Engineer: The target is a bacterial thiol-disulfide isomerase, or thioredoxin.

Target sequence: MKKITLILVSFLFFACKAQEKTAFSKEVLAAPMVSLSGDDLTFQQLIDNQQGKITVIEVWASWCSDCIKGLPKLKKLQEKHPNANYVFISLDKNQTDWKKGINRFSIKGDHYYVEGGWKSIFAKNIDLDWIPRYIVIDETGKVLIYRAIEADDSRITNVLEN

Starting minibinder sequence: SIKMDFDRLREVARIFGRKYKKQEVFEQVLAIADKYEEKGDLEGFMEELEKFLEEQKEEYEEELLKKTYEVFLRAYEEILEQ

The two are predicted to dock like this:
Amino acid sequence: MKKITLILVSFLFFACKAQEKTAFSKEVLAAPMVSLSGDDLTFQQLIDNQQGKITVIEVWASWCSDCIKGLPKLKKLQEKHPNANYVFISLDKNQTDWKKGINRFSIKGDHYYVEGGWKSIFAKNIDLDWIPRYIVIDETGKVLIYRAIEADDSRITNVLEN
Amino acid sequence: SIKMDFDRLREVARIFGRKYKKQEVFEQVLAIADKYEEKGDLEGFMEELEKFLEEQKEEYEEELLKKTYEVFLRAYEEILEQ
């Protein structure tokens, strides 16, 4: 029987390249979110609250081991660039796990929750296939980086250094 | 190396998690891989993987779980042959 894993891995490597986008769709901007204080807002309102600084958005969940393994790189980014905004949008199954995860892993920044996880309006409409996912927006809310997978991605550091 | 072997198995898990939109399930496969890499035990990984996938039958189609196991088994066999 032929070896399928090597062929499968090579085949999937060519299947999808990240598309760079410079704006969120109307559906994404209208996506409902919950703040850590329990207030309902839209993703548009979240973005509007960040105006004046470059914002690094991380989509994550407390069950996500790749997210947790990536935290040291994120924390180094925050230490080097404290003047950027850092926004965390959780796909956790419930708000209890979300809040426990923030505390357990000491994740500093602005925290938001989306109801429905992967099935949320937000997650379904940002071309999301895996977390952690980074999105960077400029001081006016325009997308600078649509898709990054690691906090030490050179595109992120280059944007923050200018 | 044992690290390279387990890195390959973890990448299969990530590819399948993306394909089927089941990252939470395949994160548990990544955790099993981490555990058995610490032990240096590739066969033990395959045994626990099979048990784990059997436990998932309550929430997932049996055909999907069988196809998943077959892909990991072939990856394991390729590792043994290199």
């Amino acid at each position: 029987m032929k070896k399928i894993t090597l062929i499968l891995v090579s085949f999937l490597f060519f299947a999808c390249k990240a598309q760079e986008k410079t704006a969120f769709s109307k559906e994404v901007l209208a996506a409902p979110m919950v703040s850590l204080s329990g207030d309902d807002l839209t993703f548009q309102q979240l973005i509007d609250n960040q105006q004046g600084k470059i914002t690094v958005i991380e989509v994550w969940a407390s069950w996500c081991s790749d997210c947790i393994k990536g935290l040291p790189k994120l924390k180094k980014l925050q230490e080097k660039h404290p003047n950027a905004n850092y926004v965390f949008i959780s796909l956790d199954k419930n708000q209890t796990d979300w809040k426990k995860g923030i505390n357990r892993f000491s994740i500093k920044g602005d925290h938001y929750y989306v109801e429905g996880g992967w099935k949320s309006i937000f997650a379904k409409n940002i071309d999301l296939d895996w977390i952690p996912r980074y999105i960077v927006i400029d001081e006016t809310g325009k997308v600078l980086i649509y898709r990054a997978i690691e906090a030490d991605d050179s595109r992120i550091t280059n944007v923050l250094e200018n | 190396s044992i690290k390279m072997d387990f890195d390959r198995l973890r990448e299969v898990a990530r590819i399948f998690g993306r394909k089927y939109k089941k990252q939470e399930v395949f994160e548990q496969v990544l955790a099993i891989a981490d555990k058995y890499e610490e032990k240096g035990d590739l066969e033990g990984f395959m045994e626990e993987l099979e048990k784990f996938l059997e436990e998932q039958k309550e929430e997932y189609e049996e055909e999907l779980l069988k196809k998943t196991y077959e892909v990991f088994l072939r990856a394991y066999e390729e590792i043994l042959e290199q």

Analyst: All structures and outcomes here are computed predictions, and real binding may differ.

Engineer: What happens with E27R, in the binder's second helix?

Analyst: The starting design has no reliable placement on the target, so E27 has no contacts to report. The variant comes out behind in the prediction. It cannot be placed reliably either, which leaves the reason open, and the start remains the baseline.

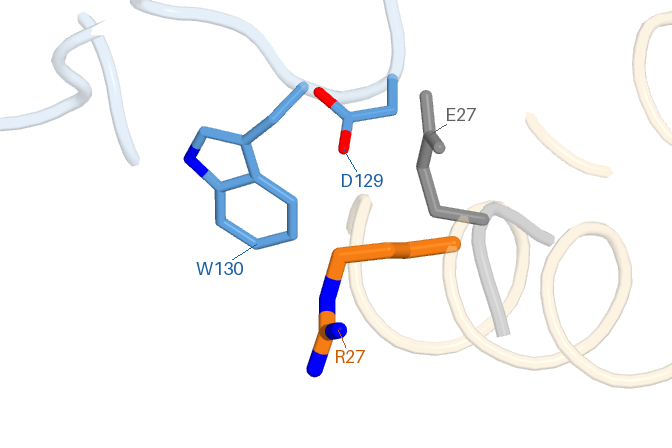
Binder replacement E27R near target D129 and W130, with the old binder overlaid on the new pose, the old side chain gray, the new one orange and target residues blue. Throughout, dashed lines are the polar contacts of just the one model drawn; the text goes by what most predictions agree on, which may be fewer bonds.

Engineer: And Q23N, in the same helix?

Analyst: Q23's partners are equally uncertain at this stage. Shortening it to asparagine puts the design behind. The binding arrangement stays unresolved, so no contact explains the result.

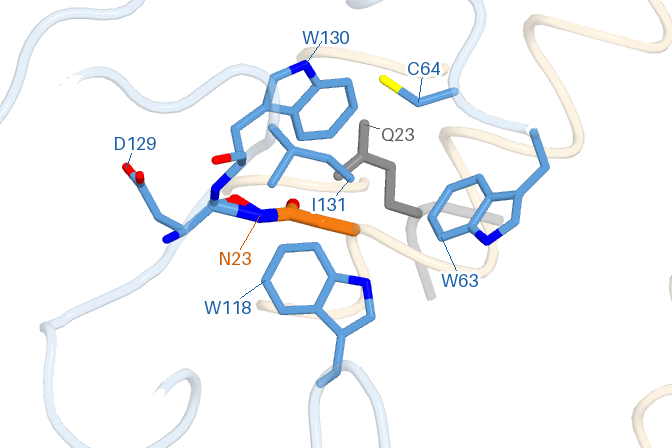
Binder replacement Q23N among target W63, W118, W130 and I131.

Engineer: What about E27D?

Analyst: Again, E27 has no dependable contacts. This variant comes out ahead and becomes the baseline. D27 rests against target W63, C64 and S65, and hydrogen bonds to both the backbone and side chain of S65. Aspartate keeps glutamate's charge with one less carbon, so it probably holds its acceptor oxygens at a better distance. Arginine is longer and has no such acceptors.

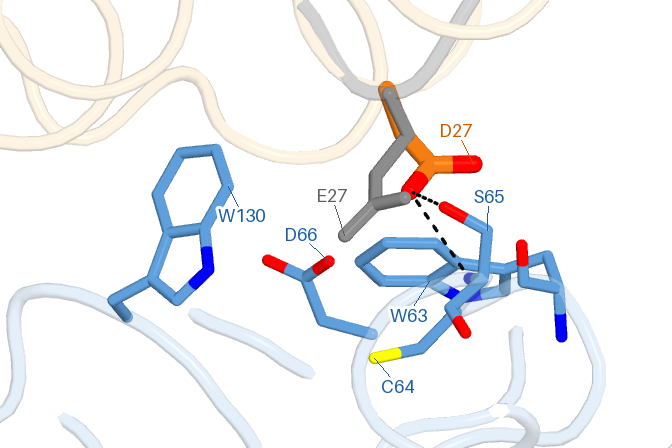
Binder replacement E27D beside target W63, C64, S65 and D66.

Engineer: With D27 in place, how does Q23F fare?

Analyst: Q23 now nestles among target W63, W118, W130 and I131, with a hydrogen bond to the I131 backbone. Phenylalanine comes out behind, and the binder loses its clear placement. An aromatic ring might seem suited to those tryptophans, but it cannot make that bond. Taken with Q23N, this suggests the site needs both an amide and glutamine's reach.

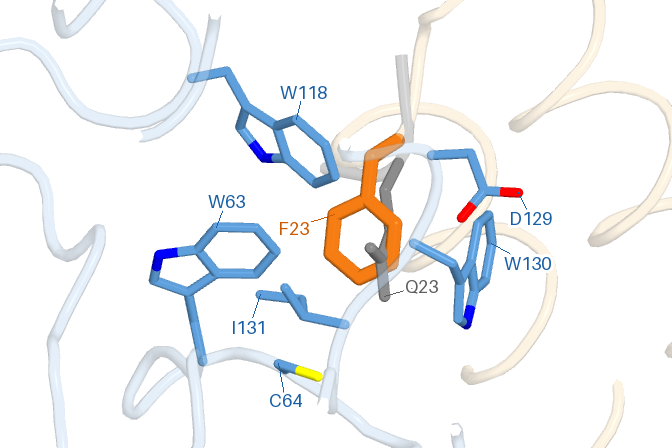
Binder replacement Q23F with target W63, W118, W130 and I131.

Engineer: What does G17I do in the first helix?

Analyst: G17 only grazes target D129 and W130. The prediction puts this variant behind, with no settled arrangement of the complex. A branched side chain may not fit where the helix passes so near W130.

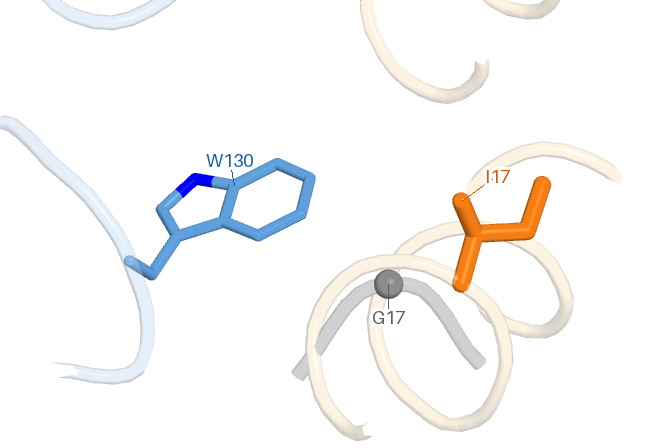
Binder replacement G17I near target W130, with the variant overlaid on the earlier pose.

Engineer: And R8F, also in the first helix?

Analyst: R8 has no consistent contact with the target. The variant comes out ahead, so F8 joins D27 in the baseline. The phenylalanine finds no regular partner here either, and the contacts do not explain the gain.

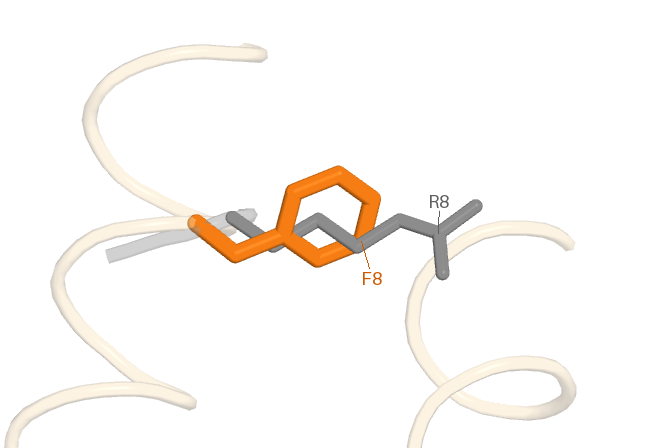
Binder replacement R8F, with no target residue close enough to draw.

Engineer: How about K21M, in the loop after that helix?

Analyst: K21 brushes target L128. Methionine leaves the design far behind in the prediction, and its position on the target becomes uncertain. A hydrophobic side chain near leucine sounds reasonable, but so light a contact says little about why the drop is large.

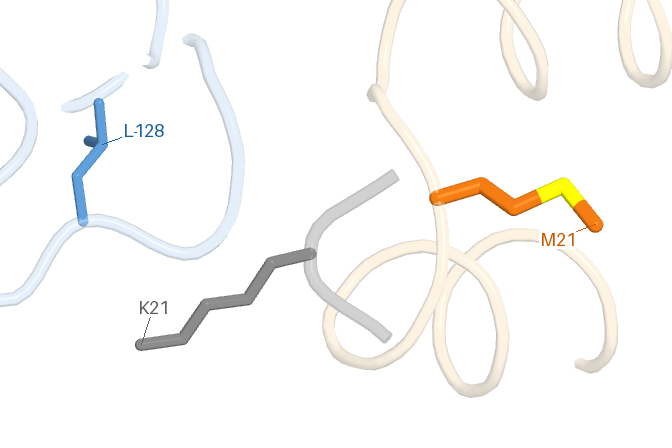
Binder replacement K21M near target L128, with the variant overlaid on the earlier pose.

Engineer: What does Q23F do now that the baseline carries F8?

Analyst: Q23 still lies against target W63, W118, W130 and I131 and bonds to the I131 backbone. This time the variant comes out far behind, again without a dependable placement. The likely cost is the same: a bulky ring displaces a well-positioned hydrogen-bonding group.

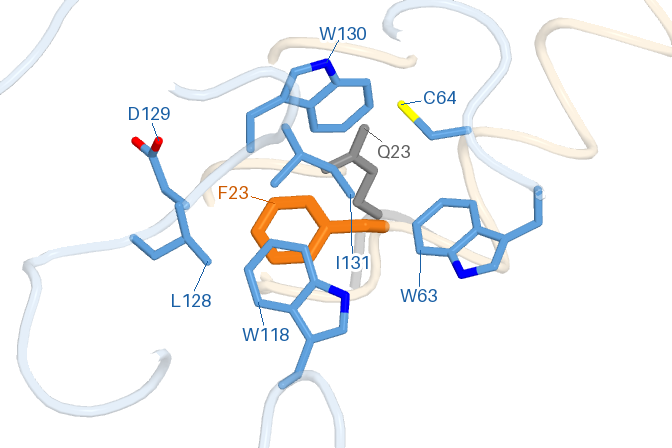
Binder replacement Q23F overlaid on the earlier pose, among target W63, W118, W130 and I131.

Engineer: What about Q28K, in the second helix?

Analyst: Q28 makes no lasting target contact. Even so, lysine comes out far behind, and the complex is no longer well defined. A positive charge might disturb the binder's nearby E24 and D27, though no contact shows this.

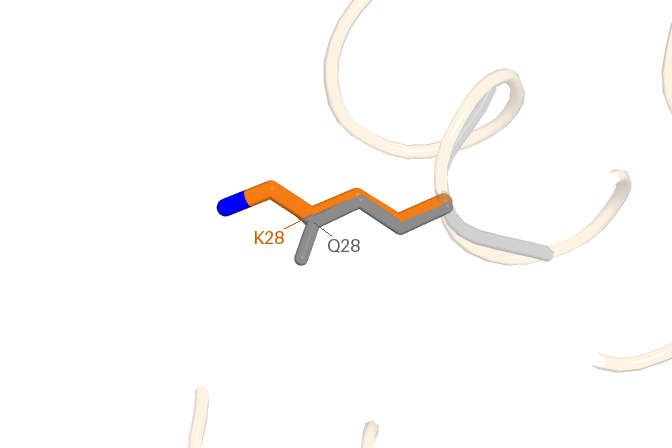
Binder replacement Q28K overlaid on the earlier pose, with no target residue near enough to draw.

Engineer: And E24D, one turn back along that helix?

Analyst: E24 leans on target W63 and forms a salt bridge with target K93. The shorter acid falls far behind in the prediction, with no reliable placement. Aspartate probably cannot reach K93 while staying against W63. The same shortening that helps at position 27 hurts here, so keeping the charge is not enough.

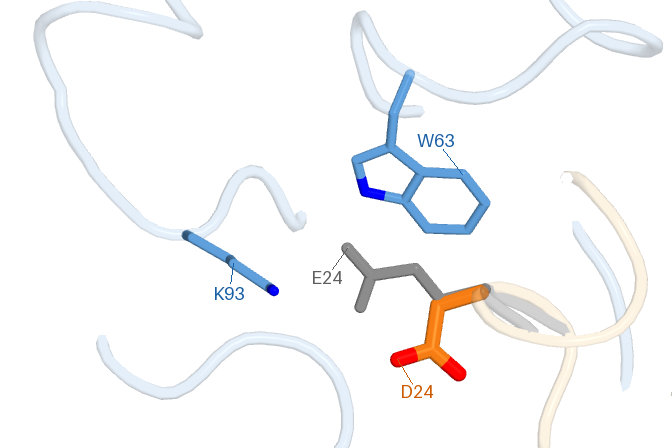
Binder replacement E24D beside target W63 and K93, with the variant overlaid on the earlier pose.

Engineer: How does A31N fare, farther along the second helix?

Analyst: A31 has no regular partner on the target. Asparagine comes out ahead and is carried forward with F8 and D27. N31 hydrogen bonds to target S65, plausibly reinforcing the site D27 already holds. Elsewhere, binder D5 gains a salt bridge with target K2, while binder R10 comes near target K69, a potentially repulsive pairing.

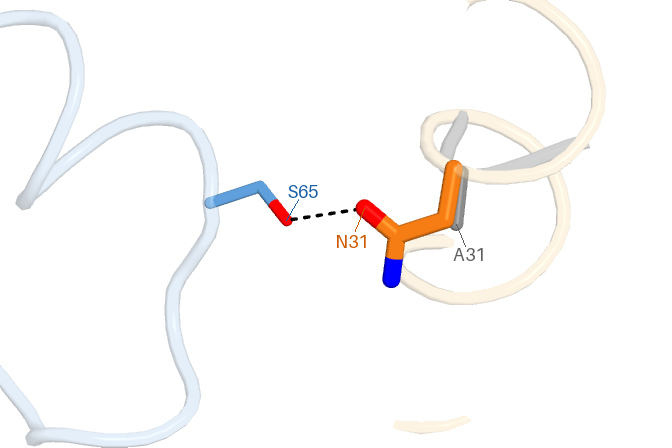
Binder replacement A31N near target S65, with the old binder overlaid on the new pose.

Engineer: What happens with I15Q in the first helix?

Analyst: I15 sits against target F11 and L12. The variant comes out far behind. Q15 still touches F11 but loses L12, and the bridge from binder D5 to target K2 disappears. A polar amide is probably a poor match for this hydrophobic patch.

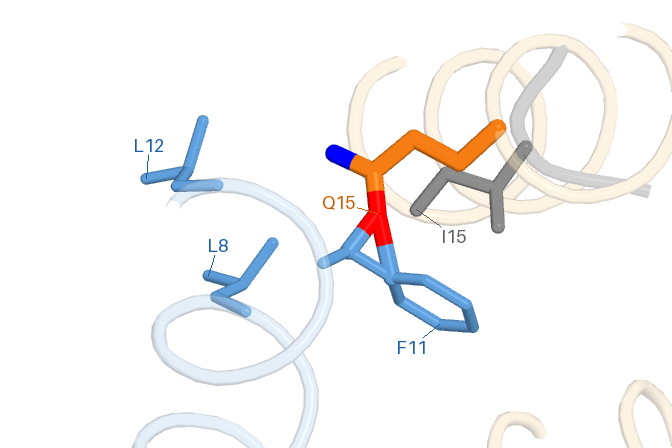
Binder replacement I15Q with target L8, F11 and L12.

Engineer: And E11L, on the same binder helix?

Analyst: E11 does not consistently touch the target. With leucine, the design comes out behind. L11 gains no steady partner, and both the D5 bridge to target K2 and R10's approach to target K69 are lost. Any effect seems indirect.

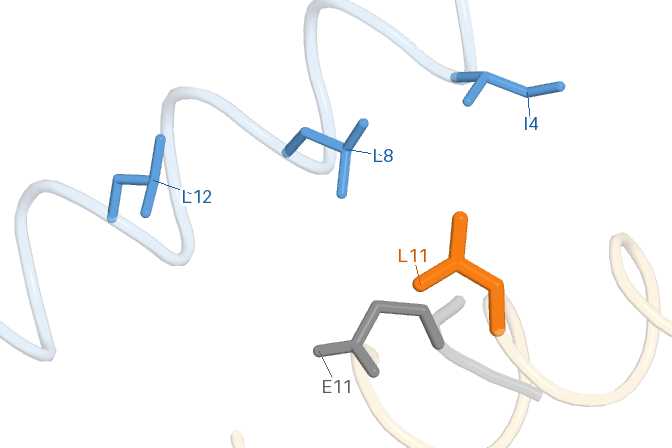
Binder replacement E11L near target I4, L8 and L12.

Engineer: What about I79L in the fourth helix, together with Q82H at the binder's tip?

Analyst: I79 has no stable target contact, and Q82 just skims target K2 and K3. The pair comes out about level with the baseline and is not kept. Neither new residue engages the target consistently. The D5 bridge to target K2 is lost here too, which suggests that its loss alone does not explain the other setbacks.

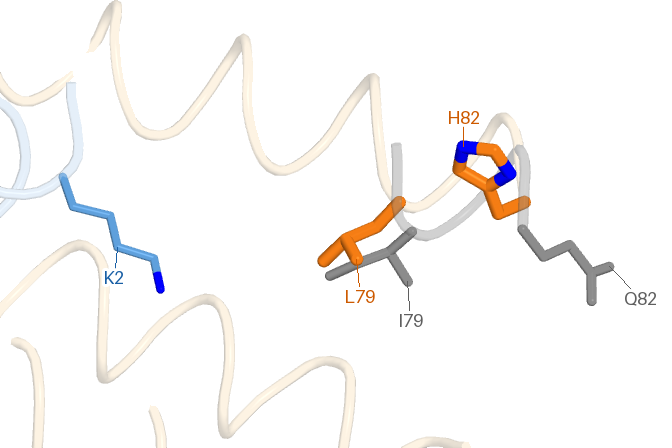
Binder replacements Q82H and I79L, with target K2.

Engineer: How does E11Y compare with the baseline?

Analyst: The original E11 still lacks a steady partner. Tyrosine comes out behind in the prediction and finds none either. Binder E78 now meets target I4, the D5 bridge goes, and binder R14 replaces R10 near the like-charged target K69. Since leucine and tyrosine both remove an acid, E11 may help balance the binder's neighboring arginines, but that is an inference.

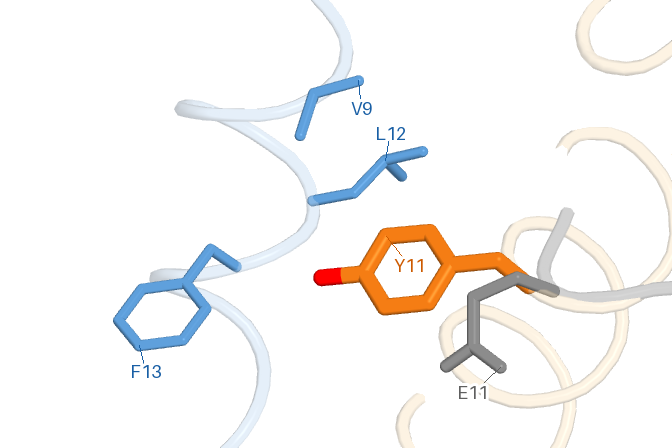
Binder replacement E11Y near target V9, L12 and F13.

Engineer: And F16I in the first helix, combined with L64F in the fourth?

Analyst: Neither F16 nor L64 keeps contact with the target. Together the replacements come out ahead, and both enter the baseline. I16 and F64 also lack steady target contacts. Packing within the binder may improve, but neither replacement can be credited separately.

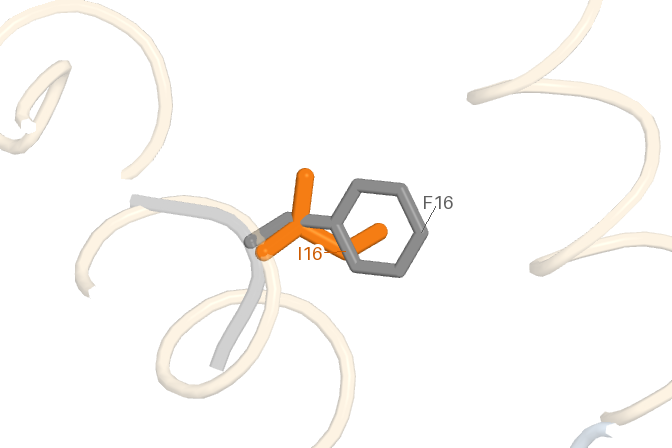
Binder replacement F16I, with no target residue close enough to draw.

Engineer: Which design is best overall?

Analyst: The one combining R8F, F16I, E27D, A31N and L64F. It comes out far ahead of the start, and its interface is predicted with confidence.

Final sequence: SIKMDFDFLREVARIIGRKYKKQEVFDQVLNIADKYEEKGDLEGFMEELEKFLEEQKEEYEEEFLKKTYEVFLRAYEEILEQ

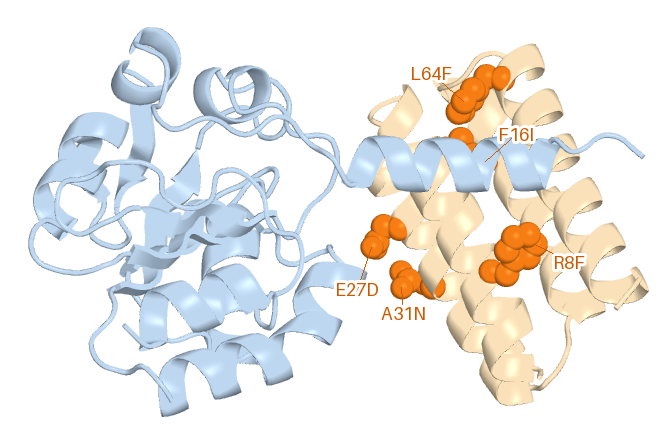
The whole final complex, with the target pale blue, the binder pale orange and side chains that differ from the start as orange spheres.

Engineer: So what does this target want from a binder?

Analyst: The predictions favor a second helix with polar side chains of closely matched length. Glutamine at 23 fits among target W63, W118 and W130 and bonds to the I131 backbone. Glutamate at 24 reaches target K93. The shorter aspartate at 27 and asparagine at 31 both bond to target S65, while D34 pairs with target K69.

On the first helix, they favor a hydrophobic side chain at 15 and glycine over isoleucine at 17. In the final model, I15 rests on target V9, and F8 meets target T5, as does E78 from the fourth helix. Binder R14 and R18 lie against target W130, with R14 also bridging to target D66. Like charges remain close between binder R10 and target K69, and between binder R18 and target R147, though no variant tests them directly.

The predictions argue against a ring or a shorter amide at binder position 23, a shorter acid at 24, a long side chain at 27 and a polar one at 15. They also favor keeping E11, K21 and Q28, where the replacements tried set the design back even though these residues have little or no contact with the target.